User: What is the target, and where is the site?

Model: It is a cyanobacterial DUF1499 domain-containing protein, and the site consists of loops and neighbouring strand residues. All structures and binding effects here are computed, not measured.

User: The target sequence is: MASIFHFEGSVPTDLGVTDGKLKQCPPSPNCVVSQTEDETHYIKPLKYNSDRTSAYNNFLKILSVVPDTVIVEKTDDYIRTESRSKIMGFVDDAEFYFPEDEKVVQWRSASRLGESDLGVNRRRLEQIRLAFSDLTVNN

The starting minibinder, 73 residues long, is: QLLRLAKASKEFKNPETLEKLAKELKSYLDENGFEVIEALAFGNSALFAYYDKDDPSEPVVFEIKDGKIVIIQ

Backbone model:
């Protein structure tokens, strides 16, 4: 069923990687990020054992099957997605950064509107972590 | 449980309270054949969507604000 609501919000213009870091979360709890000392917004980065290119390509495969999610930007070391809810059209932006100096994916996921997402951004990233583990262990 | 959920929404002052409200509502609705599938909080209110598991083509959207529950769709 197509959504009859328009709670999309505006496309953020200040996302991306600056000096090796993703943007910090605002005070609202509808944001998680791996590069923070703020435990309320913290989510552990995803560690991988392969080379970076293999991890990046595996991430593309996983993101292509995350429900209601499209890749809207990608470069050699960065991916951004939009995830849209089916009924009310809420949009979450997720970012995935692959630094050269450590075998981790740094990531951030935040809702455009509201103050609390009731854990949706954290759950989506943790499900991606599980999918990545399943994909890489079984290969 | 609806009256308890409305009372809880009046006490909402941080995300932890709203998350507890959403979990209790989800549990109640799951036990009664419904599924909460979308939620978002704005200050002192929250929007929820759920559907009847036997008829998922008719989702219900409601708002909890100031201790009141209003069906929007």
């Amino acid at each position: 069923m197509a959504s009859i609501f328009h709670f999309e919000g505006s496309v953020p213009t200040d996302l991306g990687v600056t000096d090796g870091k993703l943007k910090q979360c605002p005070p609202s709890p509808n944001c998680v990020v791996s590069q923070t000392e703020d435990e309320t917004h913290y989510i552990k980065p995803l560690k991988y054992n392969s080379d970076r290119t293999s991890a990046y390509n595996n991430f593309l495969k996983i993101l292509s099957v995350v429900p209601d999610t499209v890749i809207v930007e990608k470069t050699d070391d960065y991916i951004r997605t939009e995830s849209r809810s089916k009924i009310m059209g809420f949009v979450d932006d997720a970012e995935f950064y692959f630094p050269e100096d450590e075998k981790v994916v740094q990531w951030r996921s935040a809702s455009r509107l509201g103050e609390s997402d009731l854990g949706v951004n954290r759950r989506r990233l943790e499900q991606i972590r599980l999918a990545f583990s399943d994909l890489t262990v079984n290969n | 449980q609806l009256l308890r959920l409305a009372k809880a929404s009046k006490e909402f002052k941080n995300p932890e309270t709203l998350e507890k409200l959403a979990k209790e509502l989800k549990s109640y609705l799951d036990e009664n054949g419904f599924e909460v599938i979308e939620a978002l909080a704005f200050g002192n209110s929250a929007l929820f969507a759920y559907y009847d598991k036997d008829d998922p083509s008719e989702p219900v959207v409601f708002e909890i604000k100031d201790g009141k529950i209003v069906i929007i769709q």

Edits always refer to the binder. The first trial makes Leu21Phe in helix 2 and Ala39Gly in strand 1. How does it compare?

Model: The starting design has no reliable pose, so neither old residue has known contacts. The variant is predicted to bind about equally and also lacks a pose. Neither edit is kept.

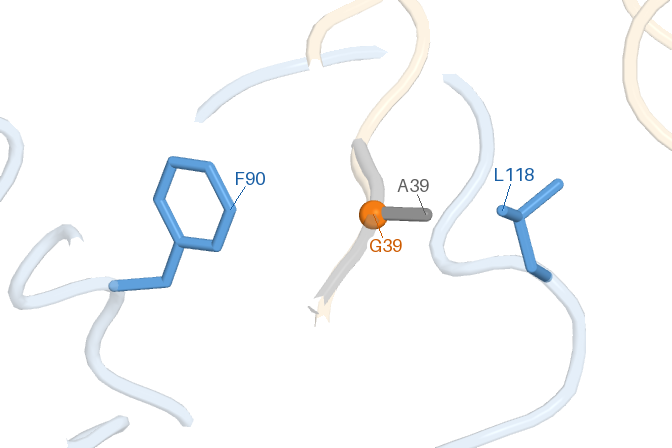
Ala39Gly near target Phe90 and Leu118, with old side chains gray, new ones orange and target residues blue. Dashes in these pictures mark polar contacts in a single prediction; the description keeps to bonds found in a majority of the models.

User: Do the strand edits Ile37Leu, Leu40Pro and Leu47Phe improve affinity?

Model: No, predicted affinity is poorer, and the parent sequence stays. With neither design placed reliably, contacts cannot explain this, though proline may disrupt the strand.

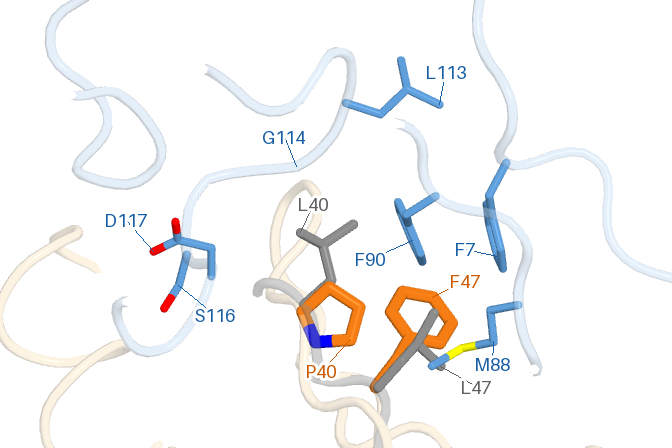
Leu40Pro and Leu47Phe with target Phe7, Met88 and Phe90.

User: Characterise Pro15Phe, in helix 2, with Ala39Gly and Leu40Met.

Model: Favourable: predicted binding improves, a credible pose appears, and this becomes the parent sequence. Met40 lies against target Phe90, Gly114 and Asp117, while Gly39 only grazes the target and Phe15 has no consistent contact. Flexible, hydrophobic methionine may fit well beside the aromatic ring, but no edit is isolated.

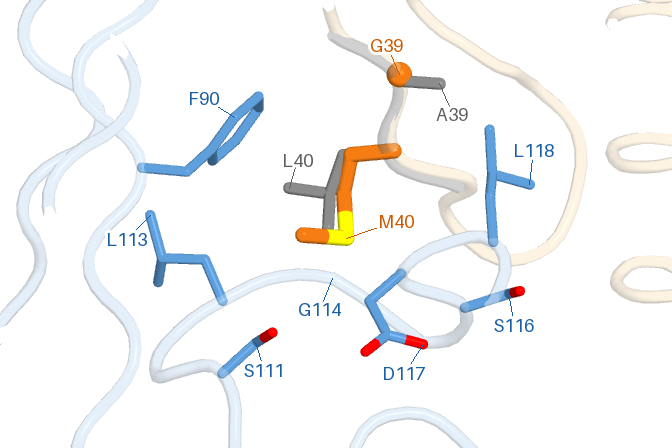
Leu40Met and Ala39Gly with target Phe90, Gly114, Asp117 and Leu118.

User: In helix 2, Leu18 has no consistent contact and Ala22 touches target Leu118. How does Leu18Lys with Ala22Met stack up?

Model: Roughly level in predicted binding, so neither is kept. Lys18 forms a salt bridge with target Glu115, and Met22 still meets Leu118. An exposed salt bridge may barely repay the cost of displacing water.

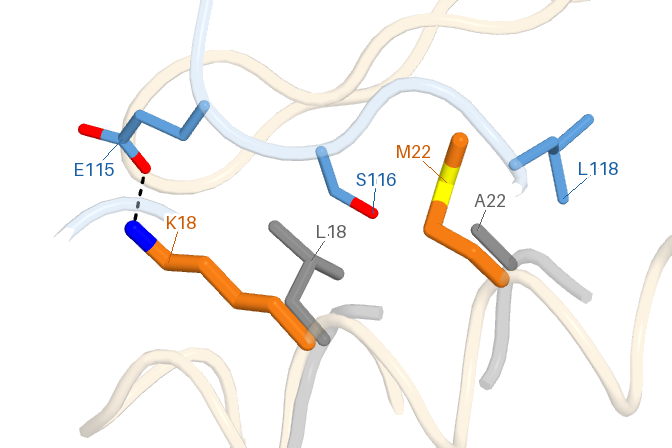
Ala22Met and Leu18Lys with target Glu115, Ser116 and Leu118.

User: Glu38, in strand 1, hydrogen-bonds to target Ser85 and the backbone of Lys86, Ile87 and Met88. Leu47 contacts target Phe7 and Met88; Glu58 has no regular partner. Do Glu38Asp, Leu47Gln and Glu58Leu raise affinity?

Model: No, predicted affinity is far poorer, the pose becomes unreliable, and the edits are dropped. Aspartate may be too short for those bonds, and glutamine too polar for the hydrophobic patch.

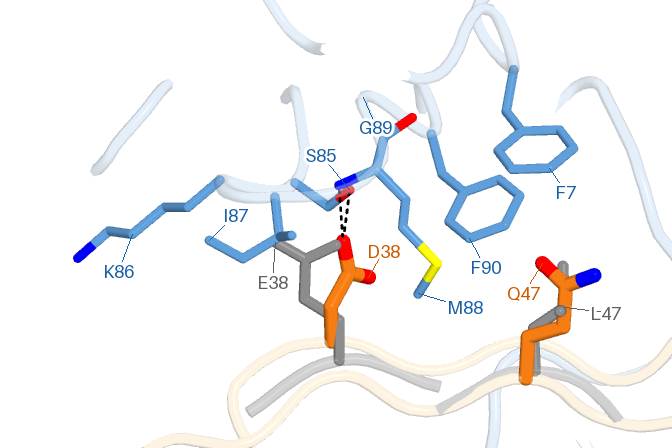
Glu38Asp and Leu47Gln with target Phe7, Ser85 and Met88.

User: What is the effect of Glu31Lys, Glu38Gly and Met40Ile? Glu31 makes no lasting contact, Glu38 has its hydrogen bonds, and Met40 rests on target Phe90.

Model: Strongly unfavourable in the prediction, with no dependable pose, so the parent sequence stands. Glycine removes the hydrogen-bonding side chain, and branched isoleucine may fit poorly where methionine lies.

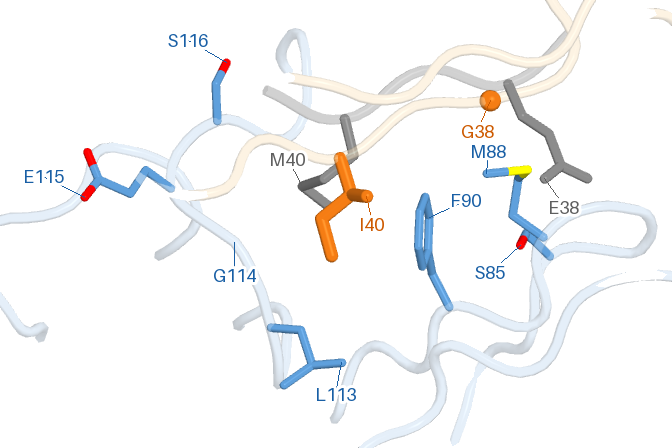
Met40Ile and Glu38Gly with target Ser85, Met88 and Phe90.

User: Ala41 pairs its backbone with target Glu115 and Ser116, Phe42 touches Phe90 and Gly114, and Gly43's backbone bonds to Glu115. Where do Ala41Leu, Phe42Ile and Gly43Asn leave binding?

Model: About level, as predicted; none is carried forward. Leu41 adds contact with target Leu118, and Ile42 meets Phe7, Leu113 and Gly114. The backbone bonds persist, which may explain why these side chains can vary.

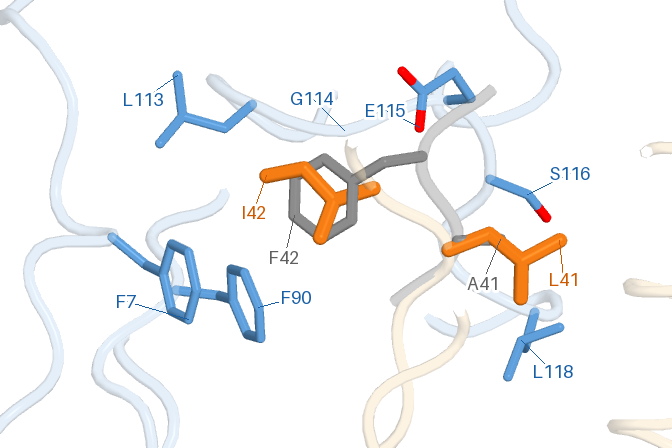
Phe42Ile and Ala41Leu with target Phe7, Leu113, Glu115 and Leu118.

User: Glu19 sits near the like-charged target Asp117, and Lys23 brushes Leu118. Do Glu19Leu and Lys23Arg, with Glu38Gln at the hydrogen-bonding position, give better affinity?

Model: No, computed affinity falls sharply, no convincing pose remains, and they are discarded. Glutamine has glutamate's length but lacks its charge and trades an acceptor for a donor, suggesting that reach alone is insufficient.

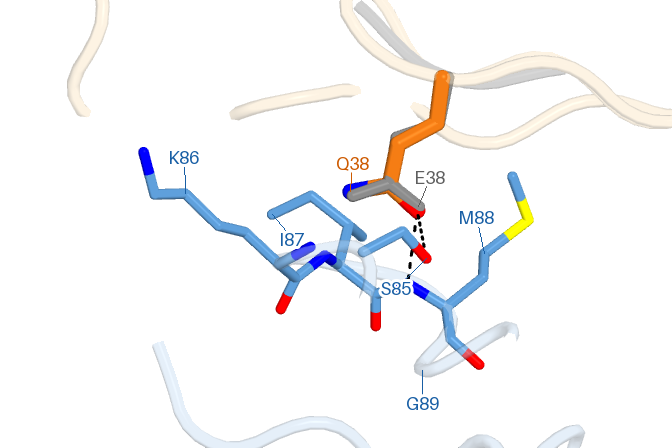
Glu38Gln with target Ser85, Lys86, Ile87 and Met88.

User: Characterise Glu38Gly, Met40Ile and Phe42Ile, which alter the side chains facing target Ser85 and Phe90.

Model: Predicted binding suffers greatly and the pose is lost, so nothing is kept. Ile42 is tolerated in another combination, which points toward the edits at 38 and 40 without separating them.

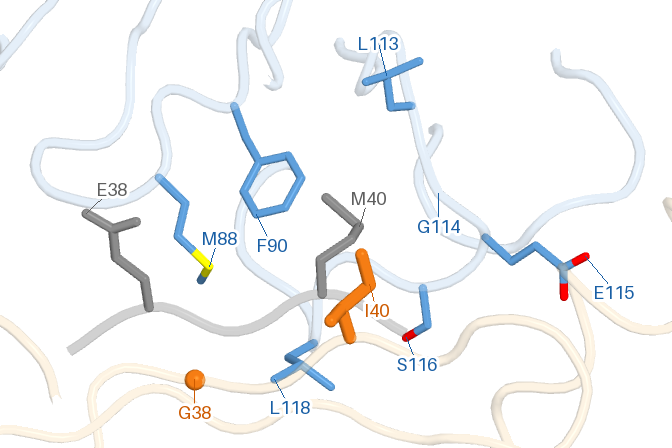
Met40Ile and Glu38Gly, laid onto the earlier design's pose, with target Met88, Phe90 and Gly114.

User: Lys23 skims target Leu118, Ile37 touches Ile87, and Glu38 bonds to the loop around Ile87. How do Lys23Arg, Ile37Met and Glu38Ile compare?

Model: Far behind the parent sequence in predicted binding, without a trustworthy pose, and all are dropped. Isoleucine's side chain cannot hydrogen-bond, so the target loop probably loses its partner.

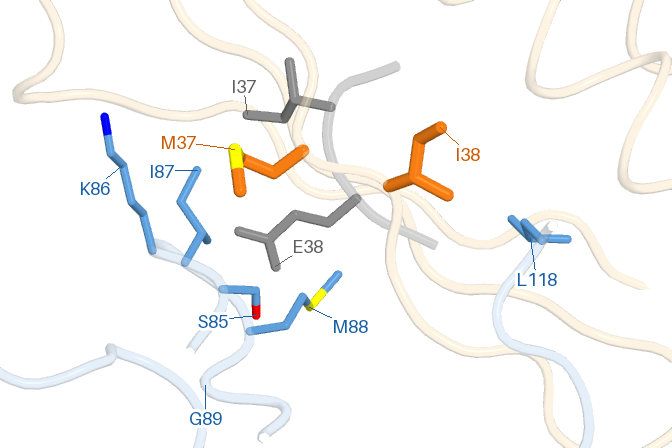
Glu38Ile and Ile37Met with target Ser85, Ile87 and Met88.

User: Pro59 lies on target Ile87, and Gln73 grazes Ile4 and Phe5. Is affinity better with Pro59Ile and Gln73Met, plus Glu38Tyr facing Ser85?

Model: No, it is predicted to be much poorer, with no settled pose, and the parent sequence stays. A bulky ring with one hydroxyl is unlikely to reproduce the carboxylate's bonds.

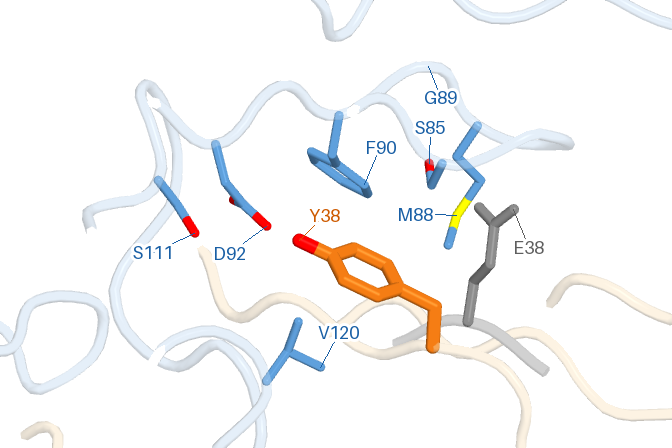
Glu38Tyr with target Ser85, Met88 and Phe90.

User: What about Glu38Asp, Met40Leu and Phe42Gly, again at the positions facing target Ser85 and Phe90?

Model: Very unfavourable for predicted binding; the pose is lost and none is kept. Aspartate retains the charge but shortens the reach, while glycine removes hydrophobic bulk. Either could contribute, as could Leu40.

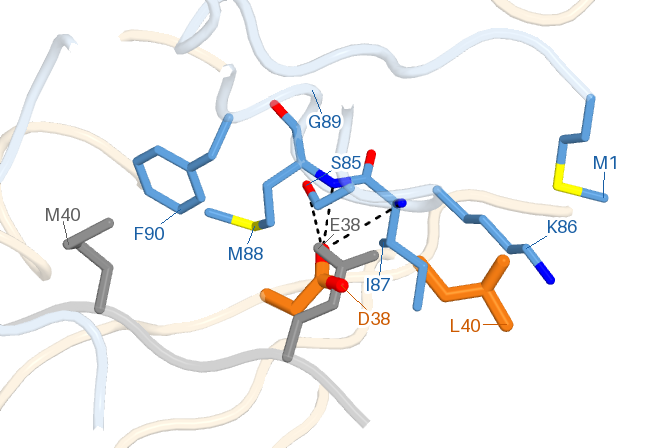
Glu38Asp and Met40Leu with target Ser85, Met88 and Phe90.

User: In helix 2, Glu19 is near target Asp117, Ala22 touches Leu118, and Leu25 has no regular partner. How do Glu19Asp, Ala22Met and Leu25Ile stack up?

Model: Ahead in predicted binding, and all enter the parent sequence. Asp19 meets target Pro29 and hydrogen-bonds to Ser116, Met22 contacts Leu118, and Ile25 has no steady contact. Binder Phe15, Leu18 and Lys26 also gain contacts. The shorter acid plausibly swaps repulsion for a hydrogen bond, though it is not tested alone.

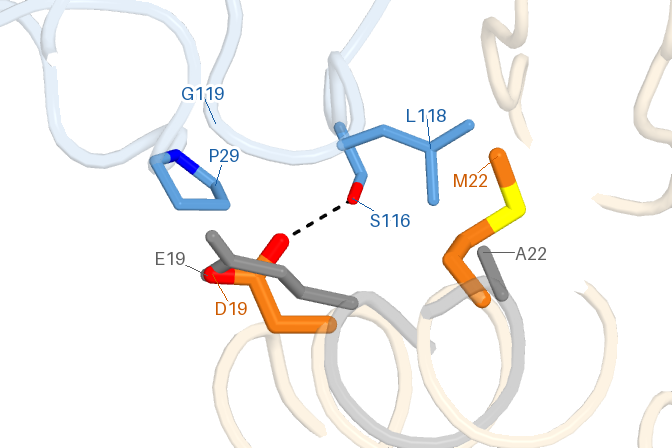
Glu19Asp and Ala22Met with target Pro29, Ser116 and Leu118.

User: Gly39 lightly touches target Ser116 to Leu118, and Pro59 contacts Ile87. Do Gly39Ala and Pro59Val improve affinity?

Model: No, modelled affinity is about equal, so neither is kept. Val59 still meets target Ile87. Ala39 gains contact with Leu118 as binder Phe48 loses it, perhaps an even trade.

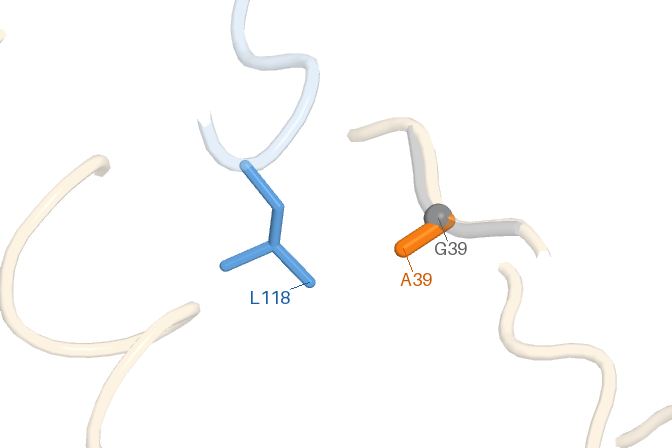
Gly39Ala with target Leu118.

User: Asp19 bonds to target Ser116, Ile37 now only brushes Ile87, and Phe48 contacts Leu118. Characterise Asp19Gln, Ile37Met and Phe48Val.

Model: Unfavourable: predicted binding weakens, and the parent sequence stands. Gln19 keeps target Pro29 but loses the hydrogen bond, Met37 has no consistent contact, and the smaller Val48 leaves Leu118, just grazing Met88. These losses probably add up.

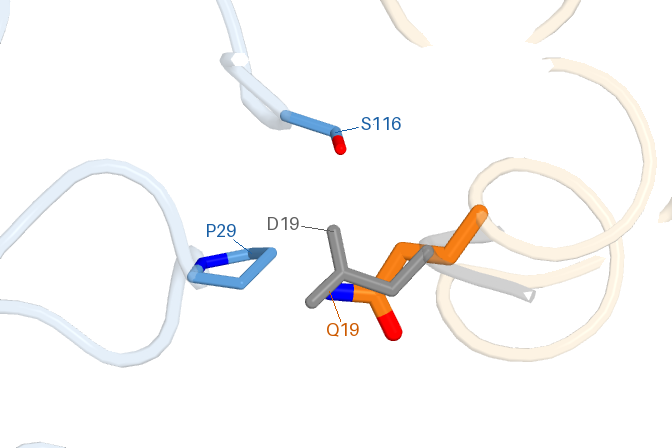
Asp19Gln with target Pro29 and Ser116.

User: Leu18 now touches target Ser116; Phe42 meets Phe7, Phe90, Leu113 and Gly114; and Ile72 meets Phe5. How do Leu18Lys, Phe42Ile and Ile72Leu compare?

Model: They come out ahead in predicted binding and are carried forward. Lys18 forms a salt bridge with target Glu115, Ile42 retains Phe7 and Gly114, and Leu72 retains Phe5. The charge pairing may help, but Lys18 and Ile42 each appear in earlier level variants, so the gain may depend on context or on Leu72.

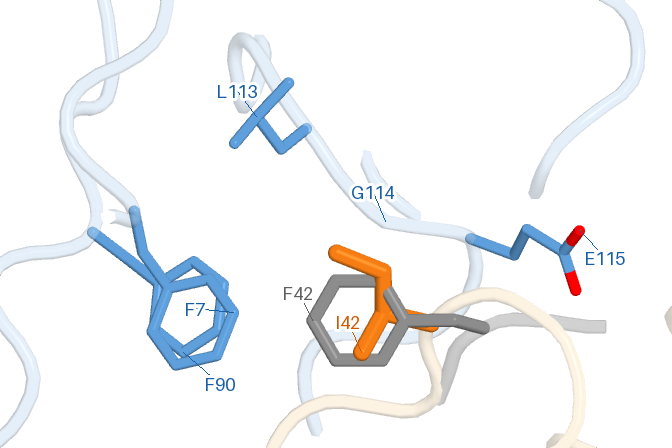
Phe42Ile with target Phe7, Phe90, Leu113 and Gly114.

User: Phe62 and Val70, in strands 3 and 4, make no lasting target contact. Do Phe62Leu and Val70Lys give better affinity?

Model: Yes, predicted affinity is better, and both join the parent sequence. Neither new residue contacts the target consistently, so the interface does not explain it; an effect on the binder's fold is possible.

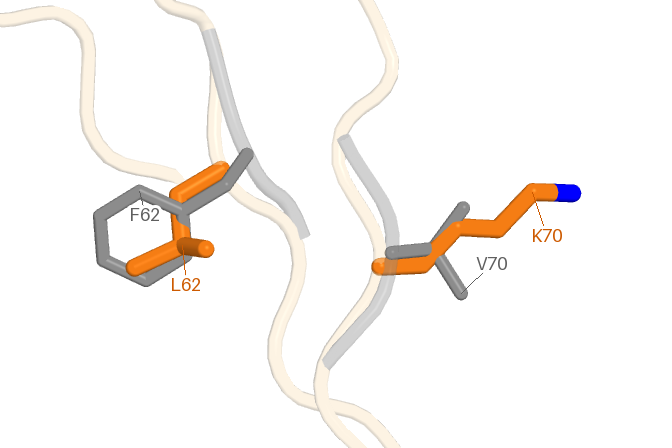
Phe62Leu and Val70Lys, with no target residue close enough to be drawn.

User: Val36 skims target Leu118, Met40 lies on Phe90, Gly114 and Asp117, and Val61 touches Phe5 and Met88. What do Val36Asn, Met40Tyr and Val61Ser do?

Model: Predicted binding suffers greatly, and they are dropped. Asn36 grazes target Ile87, Tyr40 loses Gly114, and Ser61 loses Met88. Binder Ile37 and Phe48 lose contacts while Glu38, Ala49 and Tyr51 gain some. A rigid ring at 40 and polar replacements for the valines may shift the sheet into a poorer fit.

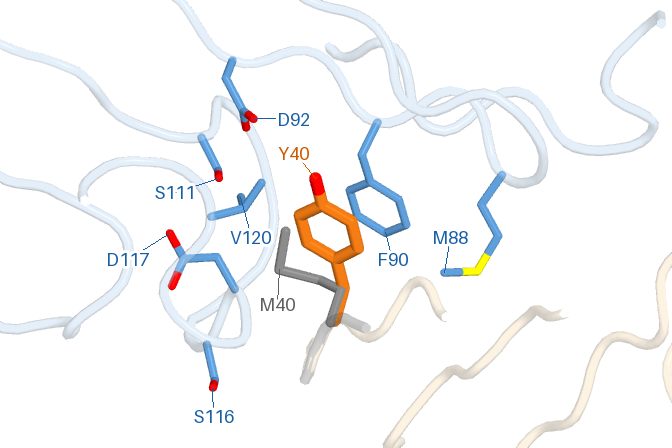
Met40Tyr with target Met88, Phe90 and Asp117.

User: Which design is best overall?

Model: The parent sequence completed by Phe62Leu and Val70Lys. It is predicted to bind far better than the start, with a confidently modelled interface.

Its sequence is: QLLRLAKASKEFKNFETKDKLMKEIKSYLDENGFEVIEGMAIGNSALFAYYDKDDPSEPVVLEIKDGKIKILQ

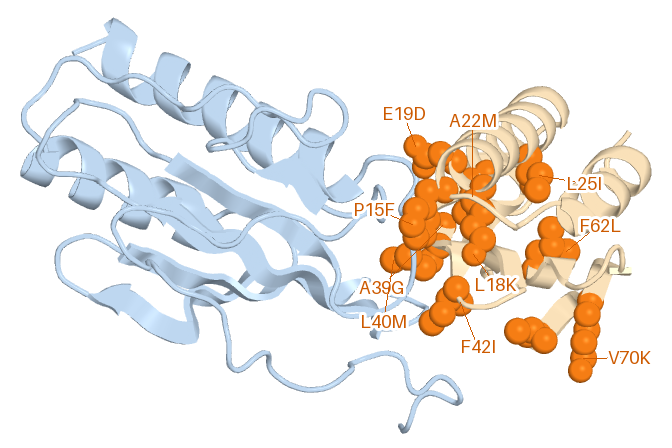
The whole final complex, with the target pale blue, the binder pale orange and side chains that differ from the start as orange spheres.

User: What does this target want from a binder?

Model: The predictions favor a strand carrying glutamate at 38, bonded to target Ser85 and the backbone of Lys86 to Met88. Every replacement loses the pose, although each comes with other edits. They also favor methionine at 40 against target Phe90, and backbone pairing from 41 to target Glu115 and Ser116.

Around that strand, they favor hydrophobic side chains: 42 and 47 against target Phe7 and Phe90, 61 and 72 against Phe5, 37 and 59 against Ile87, and 22 and 48 against Leu118. From the helix, Phe15 covers target Pro27 to Pro29, Lys18 pairs with Glu115, and Asp19 bonds to Ser116.

On this evidence, avoid replacing Glu38, and be wary of proline, branched or aromatic residues at 40, polar ones at 47 or 61, and shrinking Phe48.